The starting design is a nanobody modelled against a thioesterase from Pseudomonadota. Its CDR2 lies across several of the target's strands, while its CDR3 reaches toward a neighbouring loop.

Target: MADSRRLAHLERIPIRWGDMDAMGHVNNTVYFRYMEQARISWVEALIPQEAWKTAGIVIVNAACHYRKPITYPGTVEVRLLVGRIGGSSVATYYELRVDGDPDPYATGEAVVVFVDIATQKPTRIPDAARTLIEKAETA

Starting nanobody: QLQLVESGGGLVQAGGSMRLSCAASGTLSISEMGWHRQAPGKQRELVAKILGKIIVYDDSVKGRFTISRDNTKNTVYLQMNSLKVEDTAVYYCAAETADDKPTMYWGQGTQVTVSS

Co-folded model of the target and the binder:
Amino acid sequence: MADSRRLAHLERIPIRWGDMDAMGHVNNTVYFRYMEQARISWVEALIPQEAWKTAGIVIVNAACHYRKPITYPGTVEVRLLVGRIGGSSVATYYELRVDGDPDPYATGEAVVVFVDIATQKPTRIPDAARTLIEKAETA
Amino acid sequence: QLQLVESGGGLVQAGGSMRLSCAASGTLSISEMGWHRQAPGKQRELVAKILGKIIVYDDSVKGRFTISRDNTKNTVYLQMNSLKVEDTAVYYCAAETADDKPTMYWGQGTQVTVSS
Repeated sequence: MADSRRLAHLERIPIRWGDMDAMGHVNNTVYFRYMEQARISWVEALIPQEAWKTAGIVIVNAACHYRKPITYPGTVEVRLLVGRIGGSSVATYYELRVDGDPDPYATGEAVVVFVDIATQKPTRIPDAARTLIEKAETA
Repeated sequence: QLQLVESGGGLVQAGGSMRLSCAASGTLSISEMGWHRQAPGKQRELVAKILGKIIVYDDSVKGRFTISRDNTKNTVYLQMNSLKVEDTAVYYCAAETADDKPTMYWGQGTQVTVSS
């Protein structure tokens, strides 16, 4: 049976007026910044701050599917879900919602790879982080 | 079909405390429960919610409000301490269903008035 996606993190981000472009909606590139913030906040909870000196993350792909335009003012709720967990990688999925509406305004995905900072090569997910990722809530 | 019934609310002096309760009944599975509020002339805004092990608070209430849930009774509670005049609003219980097309359900709302 294929692994289900499990909710791992929720990030609330106030929409800034400057996130919008001349068309009066949040620019499509800003959606990736919302997803990035959720991803970074999630990873910061997974590993100690001192470990950031030797370990980090990169993404190897990213995609966003736009359903409804996001507008200022408001709050974006980014739901970060985890799927398959490899030796050094985690499939991550994103739902971008706006407060009060359970229908996502956008969905996204990215594969996160843990790397050694000095070499920039993939490294095994730290055991403590793997445990936390595996305990992520089942949807 | 899901019904949400709030209880609690009323008038309280600034600095005081109040506890809201919301009971859900019906046949639908619930993935999250929480509280929103709407002050006069403002949009309805999240106050706090519980989804599994994750608890979320709006920054304006962190440290003063505590949300809890009794899964055996499908009931969510909001303990509001150190109340401020700015907390005056209609408080709505909300629940989201756990299905392929999740739906948000709302209670009728309960007035909380904080006097100076």

Every structure and every verdict on binding here comes from calculation, with nothing measured in a laboratory. Residues are numbered sequentially along each chain, without an antibody numbering scheme.

In CDR2, the binder's Leu51 rests on target Leu7, Ile54 on target Leu7 and His9, and Val56 on target Leu10. The backbones of binder Gly52 and Lys53 hydrogen-bond to target Glu137, and framework Leu46 leans on target Arg12. Salt bridges join binder Glu32, Lys49 and Glu96 to target Arg79, Glu77 and Arg97, respectively. Each mutant is built from the running best and compared with it, beginning with this design, and all changes are in the binder.

What does Glu96Asp + Met104Leu do? Both original CDR3 residues touch target Pro102, and Glu96 also pairs with target Arg97. The predicted effect is negative, and the mutant has no reliable placement on the target. Aspartate keeps the charge but may be too short to hold the salt bridge, although its effect cannot be separated from the leucine's.

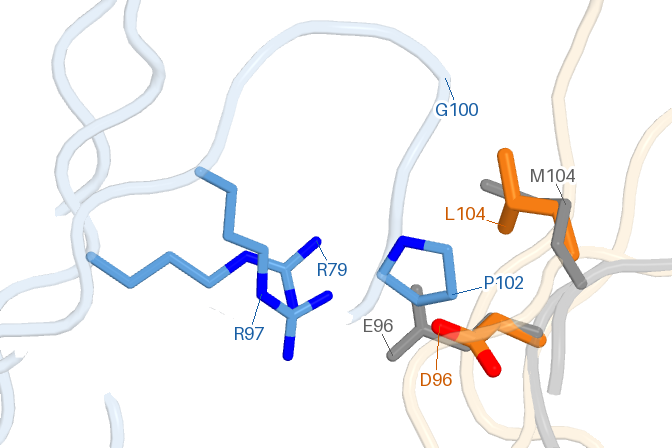
Glu96Asp + Met104Leu is laid onto the earlier pose near target Arg97 and Pro102, with old side chains gray, new ones orange and target residues blue. Only one of the repeated predictions is pictured each time, with dashes for its possible hydrogen bonds; only those that persist from model to model count as bonds in the text.

How does Ile54Leu + Asp58Gly fare? In CDR2, Ile54 lies against target Leu7 and His9, whereas Asp58 has no lasting contact. The calculation disfavors the pair and leaves the binding position uncertain. Moving the side chain's branch point may spoil the fit against the strand, or the glycine may loosen the binder's backbone.

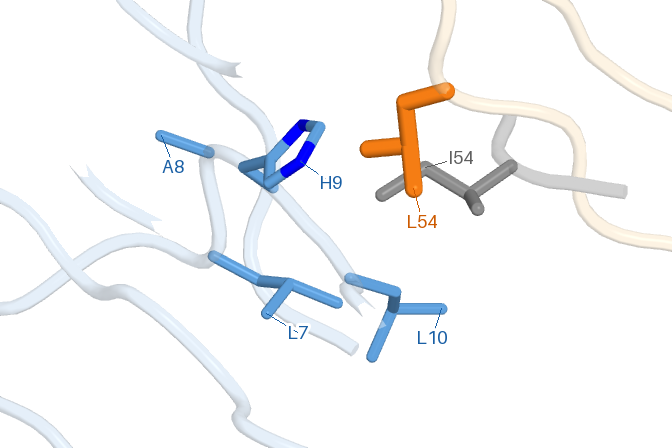
Ile54Leu is shown beside target Leu7, Ala8, His9 and Leu10.

What if two neighbours trade residues, as in Leu51Gly + Gly52Leu? Leu51 touches target Leu7, and the Gly52 backbone bonds to target Glu137. The swap is predicted to be damaging, and no convincing complex emerges. It removes a hydrophobic side chain from one spot and adds bulk to the next, and either could be responsible.

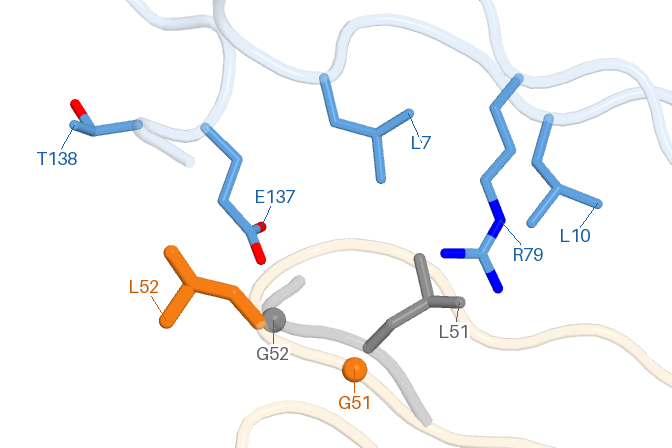
Leu51Gly + Gly52Leu is overlaid on the earlier pose near target Leu7, Leu10 and Glu137.

What comes of Lys53Asn + Asp58Tyr? Lys53 hydrogen-bonds to the backbone of target Lys135 and, through its own backbone, to target Glu137, while Asp58 has no regular partner. The predicted effect is negative. With the mutant's placement unresolved, we can only suggest that asparagine lacks lysine's reach, or that the large tyrosine disturbs CDR2.

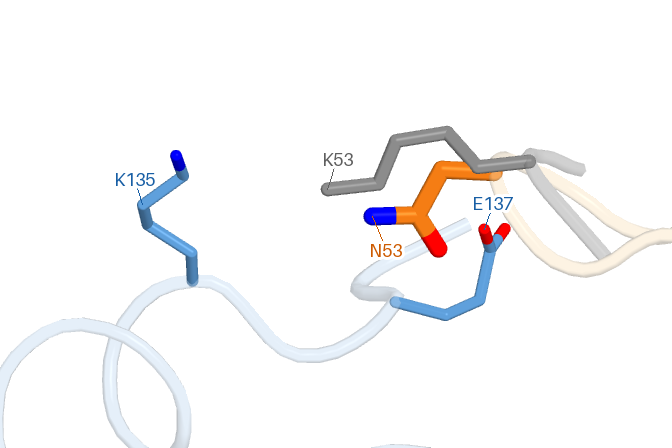
Lys53Asn appears with target Lys135 and Glu137.

And Gly52Glu alone? This glycine holds its backbone within hydrogen-bonding distance of target Glu137. The change is disfavored by the calculation, which finds no dependable pose. A new carboxylate could repel that target glutamate, and any side chain might strain a turn that relies on glycine's unusual backbone freedom.

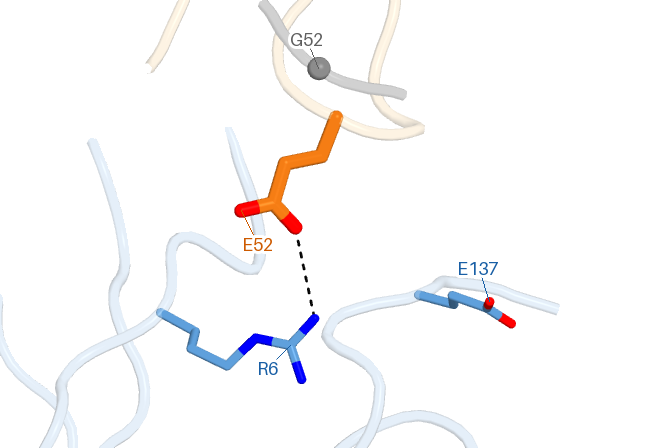
Gly52Glu is drawn with target Arg6 and Glu137.

What should we expect from Lys49Asn? In CDR2, Lys49 forms a salt bridge with target Glu77 but also sits near the like charge of target Arg79. The change is predicted to be damaging, and the binder no longer settles clearly on the target. Losing the salt bridge probably costs more than any relief from repulsion returns.

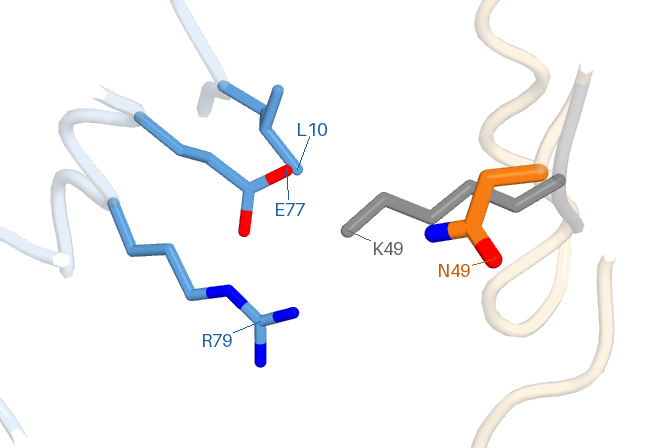
Lys49Asn is superimposed on the earlier pose beside target Leu10, Glu77 and Arg79.

How about Lys49Ile + Gly52Ala? The old residues engage target Glu77 and Glu137, respectively. The predicted effect is negative, with no trustworthy arrangement to inspect. Isoleucine, like asparagine, cannot pair with an acid, which fits a need for positive charge at position 49, but the alanine may contribute too.

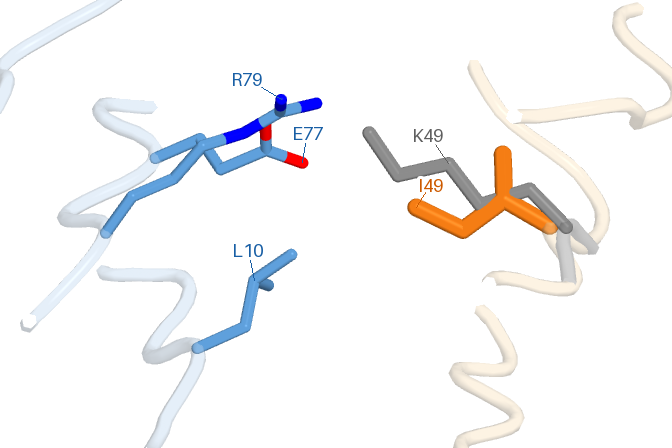
Lys49Ile is placed on the earlier pose near target Leu10, Glu77 and Arg79.

What happens with Thr103Ile + Met104Gln? In CDR3, Thr103 makes no lasting contact, and Met104 rests on target Pro102. The pair is predicted to be advantageous and becomes the running best. Gln104 still touches that proline, and Ile103 finds no steady partner, so the contacts do not explain the gain. A polar glutamine may suit the rim of the interface, but neither change can take the credit alone.

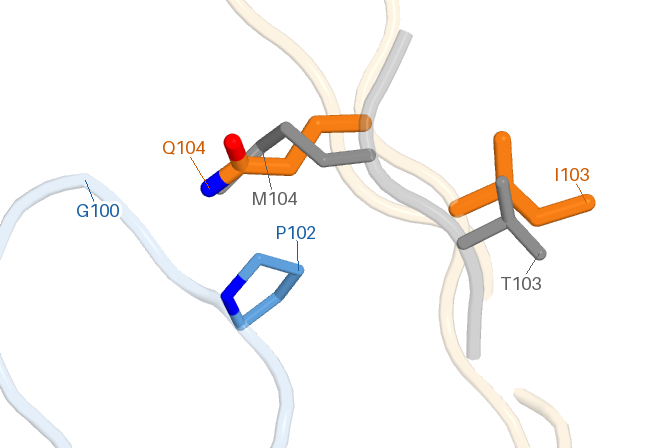
Thr103Ile + Met104Gln is shown with target Gly100 and Pro102.

Where does Leu51Val lead? The leucine sits in CDR2 against target Leu7. The calculation favors this change, and it joins the running best. Val51 touches both Leu7 and Leu10 of the target, and binder Ile54 now reaches target Leu10 as well. A shorter side chain that remains hydrophobic plausibly lets CDR2 nestle closer to the strand.

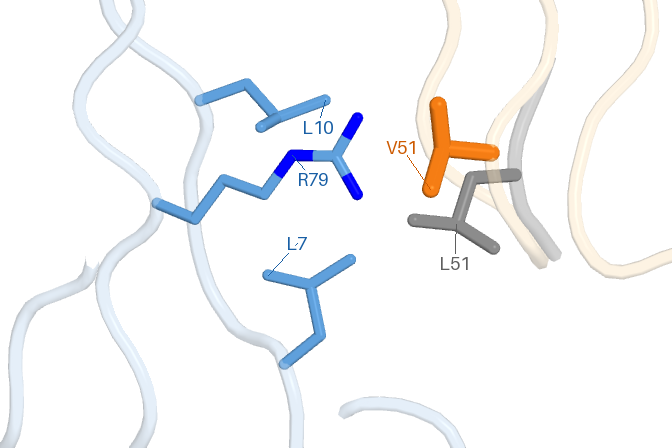
Leu51Val appears beside target Leu7, Leu10 and Arg79.

What do the hydroxyl groups of Gly52Ser + Ile54Thr bring? In the running best, Gly52 only grazes target Glu137, while Ile54 covers target Leu7, His9 and Leu10. The predicted effect is strongly negative, and the binder's position becomes uncertain. Threonine keeps isoleucine's branching but is smaller and more polar, a likely mismatch for two leucines. Serine may separately hinder the turn.

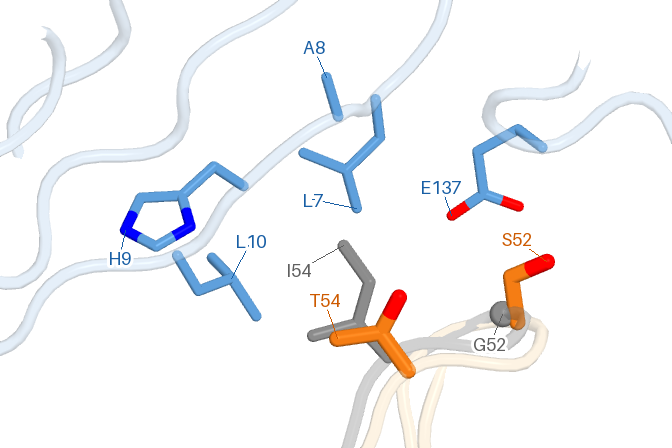
Gly52Ser + Ile54Thr is laid onto the earlier pose near target Leu7, His9, Leu10 and Glu137.

What follows from Val51Leu + Ile103Thr, which restores two starting residues? Val51 contacts target Leu7 and Leu10, and Ile103 has no stable contact. The mutant is disfavored by the calculation, so Val51 and Ile103 stay. Leu51 touches both target leucines and binder Lys53 gains contact with target Glu137, but binder Ile54 loses target Leu10. This suggests that valine helps by positioning a neighbour, though the change at 103 may also matter.

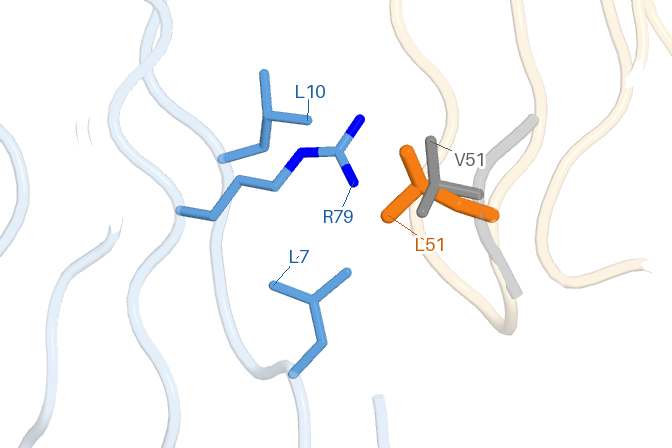
Val51Leu is drawn with target Leu7, Leu10 and Arg79.

How does the interface respond to Lys53Phe? Lys53 currently lies against Ala139, at the end of the target chain. The change is predicted to be severely damaging, and it yields no credible pose. A rigid aromatic ring may be ill suited to this charged stretch of the target, where a flexible lysine can adapt and complement target Glu137.

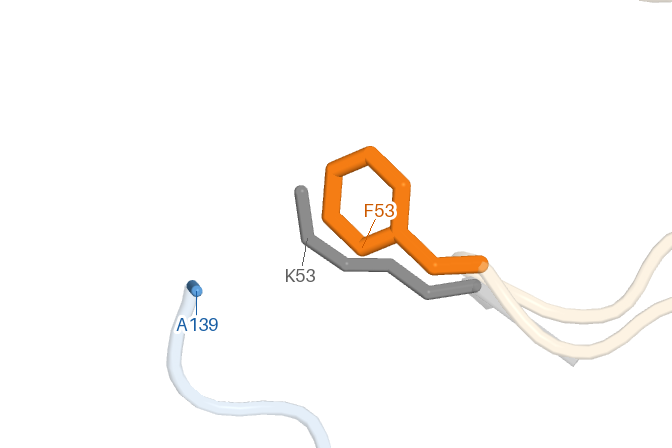
Lys53Phe is overlaid on the earlier pose beside target Ala139.

What difference does Ile54Val make? The isoleucine spans target Leu7, His9 and Leu10, and valine is just one carbon smaller. The calculation strongly disfavors it. Val54 keeps both target leucines but loses His9, while binder Gln104 gains a hydrogen bond to the backbone of target Gly100. Since this change stands alone, isoleucine's extra carbon appears important, probably because it fills the space against the histidine.

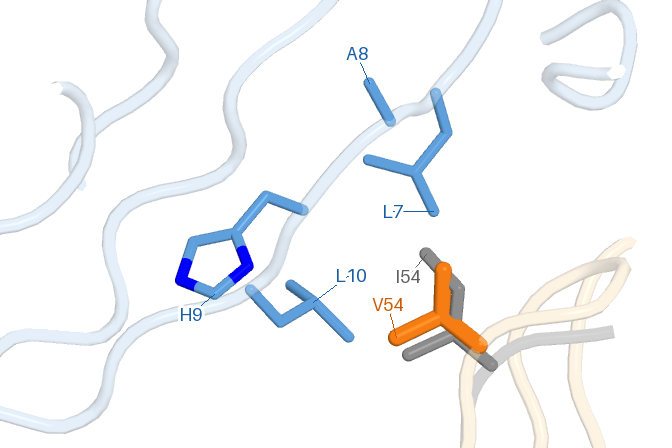
Ile54Val is shown against target Leu7, Ala8, His9 and Leu10.

What of Pro102Tyr + Gln104Met in CDR3? The binder's Pro102 brushes target Arg97 and the target's own Pro102, on which Gln104 also rests. The pair is predicted to be tolerated, with about the same result as the running best, and is not carried forward. Tyr102 spreads over target Pro102, Asp103 and Pro104, and Met104 keeps the contact with target Pro102. The wider footprint may add little, or the two changes may offset each other.

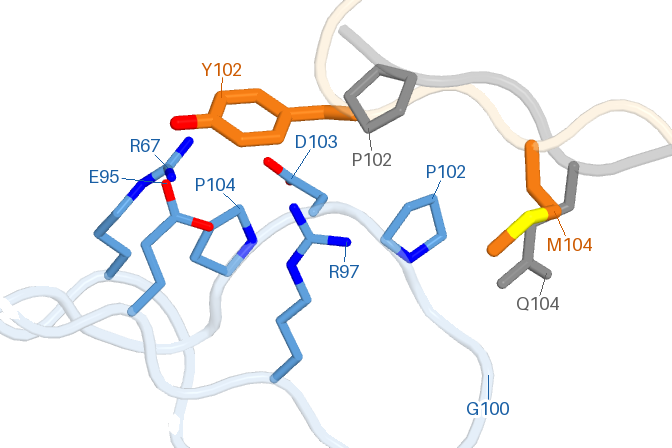
Pro102Tyr + Gln104Met appears with target residues including Arg97, Pro102, Asp103 and Pro104.

How does Val51Leu + Ile54Met turn out? Both old residues touch target Leu7 and Leu10, and Ile54 also meets target His9. The predicted effect is strongly negative, with no well-defined complex. Both replacements are hydrophobic, so shape is the likelier problem: a longer leucine and a flexible methionine may fail to reproduce the compact fit of valine and isoleucine.

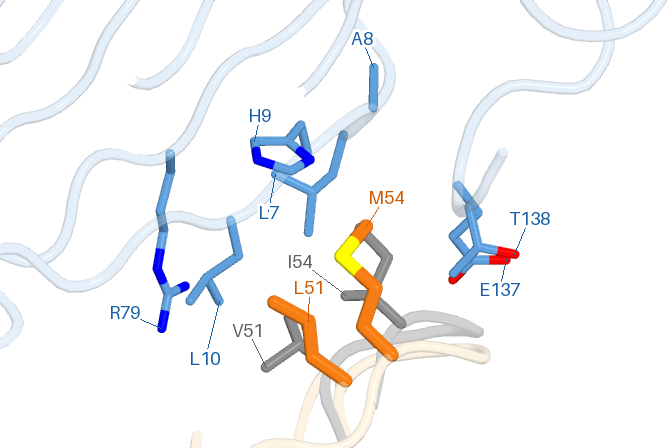
Val51Leu + Ile54Met is drawn near target Leu7, His9, Leu10 and Arg79.

What results from the exchange Lys53Ile + Ile54Lys? Lys53 touches target Ala139, and Ile54 sits on target Leu7, His9 and Leu10. The exchange is predicted to be highly damaging, and the binder cannot be placed with confidence. It presumably puts a charge against the target's leucines while removing one from the polar edge, and either could be costly.

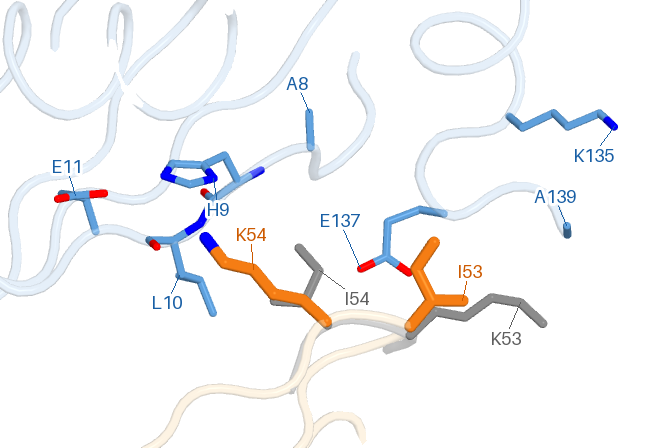
Lys53Ile + Ile54Lys is superimposed on the earlier pose near target His9, Leu10, Glu137 and Ala139.

What does Asp99Gly + Gln104Tyr do? In CDR3, Asp99 has no persistent contact, and Gln104 lies on target Pro102. The predicted effect is positive, and both changes are kept. Tyr104 lies against target Gly100, while Gly99 has no steady partner. Elsewhere, binder Lys53 gains contact with target Glu137, and binder Glu96 with target Pro102. A flat ring may suit the exposed backbone of a glycine, and removing an aspartate may ease repulsion from this acidic target loop, but the two effects cannot be told apart.

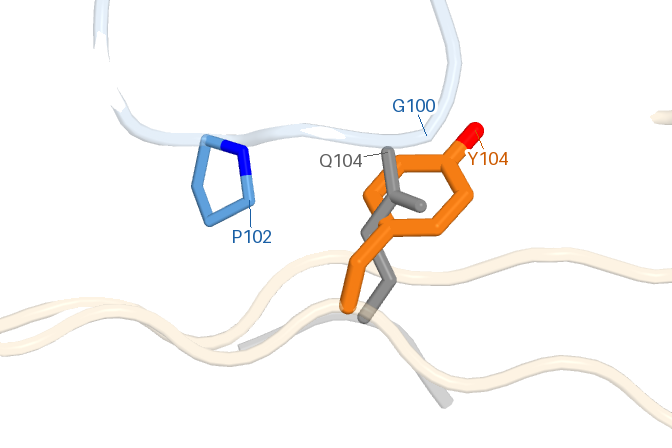
Gln104Tyr is shown beside target Gly100 and Pro102.

The best design overall carries Leu51Val + Asp99Gly + Thr103Ile + Met104Tyr. The calculation favors it over the start by a wide margin, with moderate confidence in its modelled interface.

Final nanobody: QLQLVESGGGLVQAGGSMRLSCAASGTLSISEMGWHRQAPGKQRELVAKIVGKIIVYDDSVKGRFTISRDNTKNTVYLQMNSLKVEDTAVYYCAAETAGDKPIYYWGQGTQVTVSS

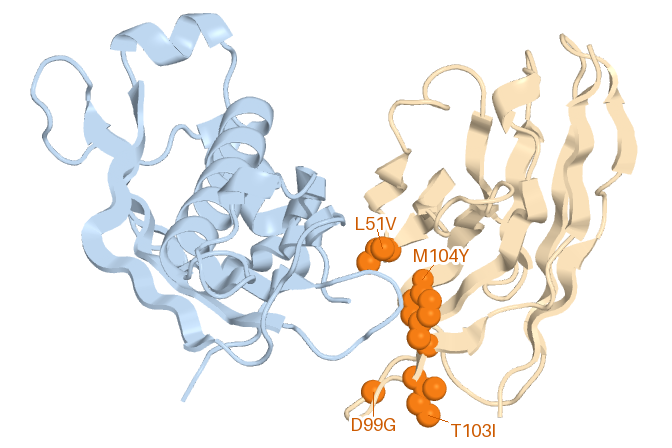
The whole final complex is shown with the target pale blue, the binder pale orange and the side chains that differ from the start as orange spheres.

So what does this target want from a binder? The predictions favor closely fitted hydrophobic side chains over target Leu7, His9 and Leu10, supplied by binder Val51, Ile54 and Val56. Valine is preferred to leucine at 51, and every mutant that replaces Ile54 is disfavored, even the one that only trims it to valine.

Around that patch, the favored designs keep complementary charges, with binder Lys49 facing target Glu77, Glu96 facing target Arg97, and Glu32 facing target Arg79. Of these, only Lys49 is tested alone, and the roles of binder Glu32, Leu46 and Val56 rest on modelled contacts only. CDR3 appears more accommodating, and the best combination there has Gly99, Ile103 and Tyr104, each introduced alongside another change.

The predictions also favor keeping the binder's glycine at 52 and its flexible lysine at 53. They argue against removing the charge at 49, adding a side chain at 52, making 53 hydrophobic, or making 54 smaller, polar or differently branched.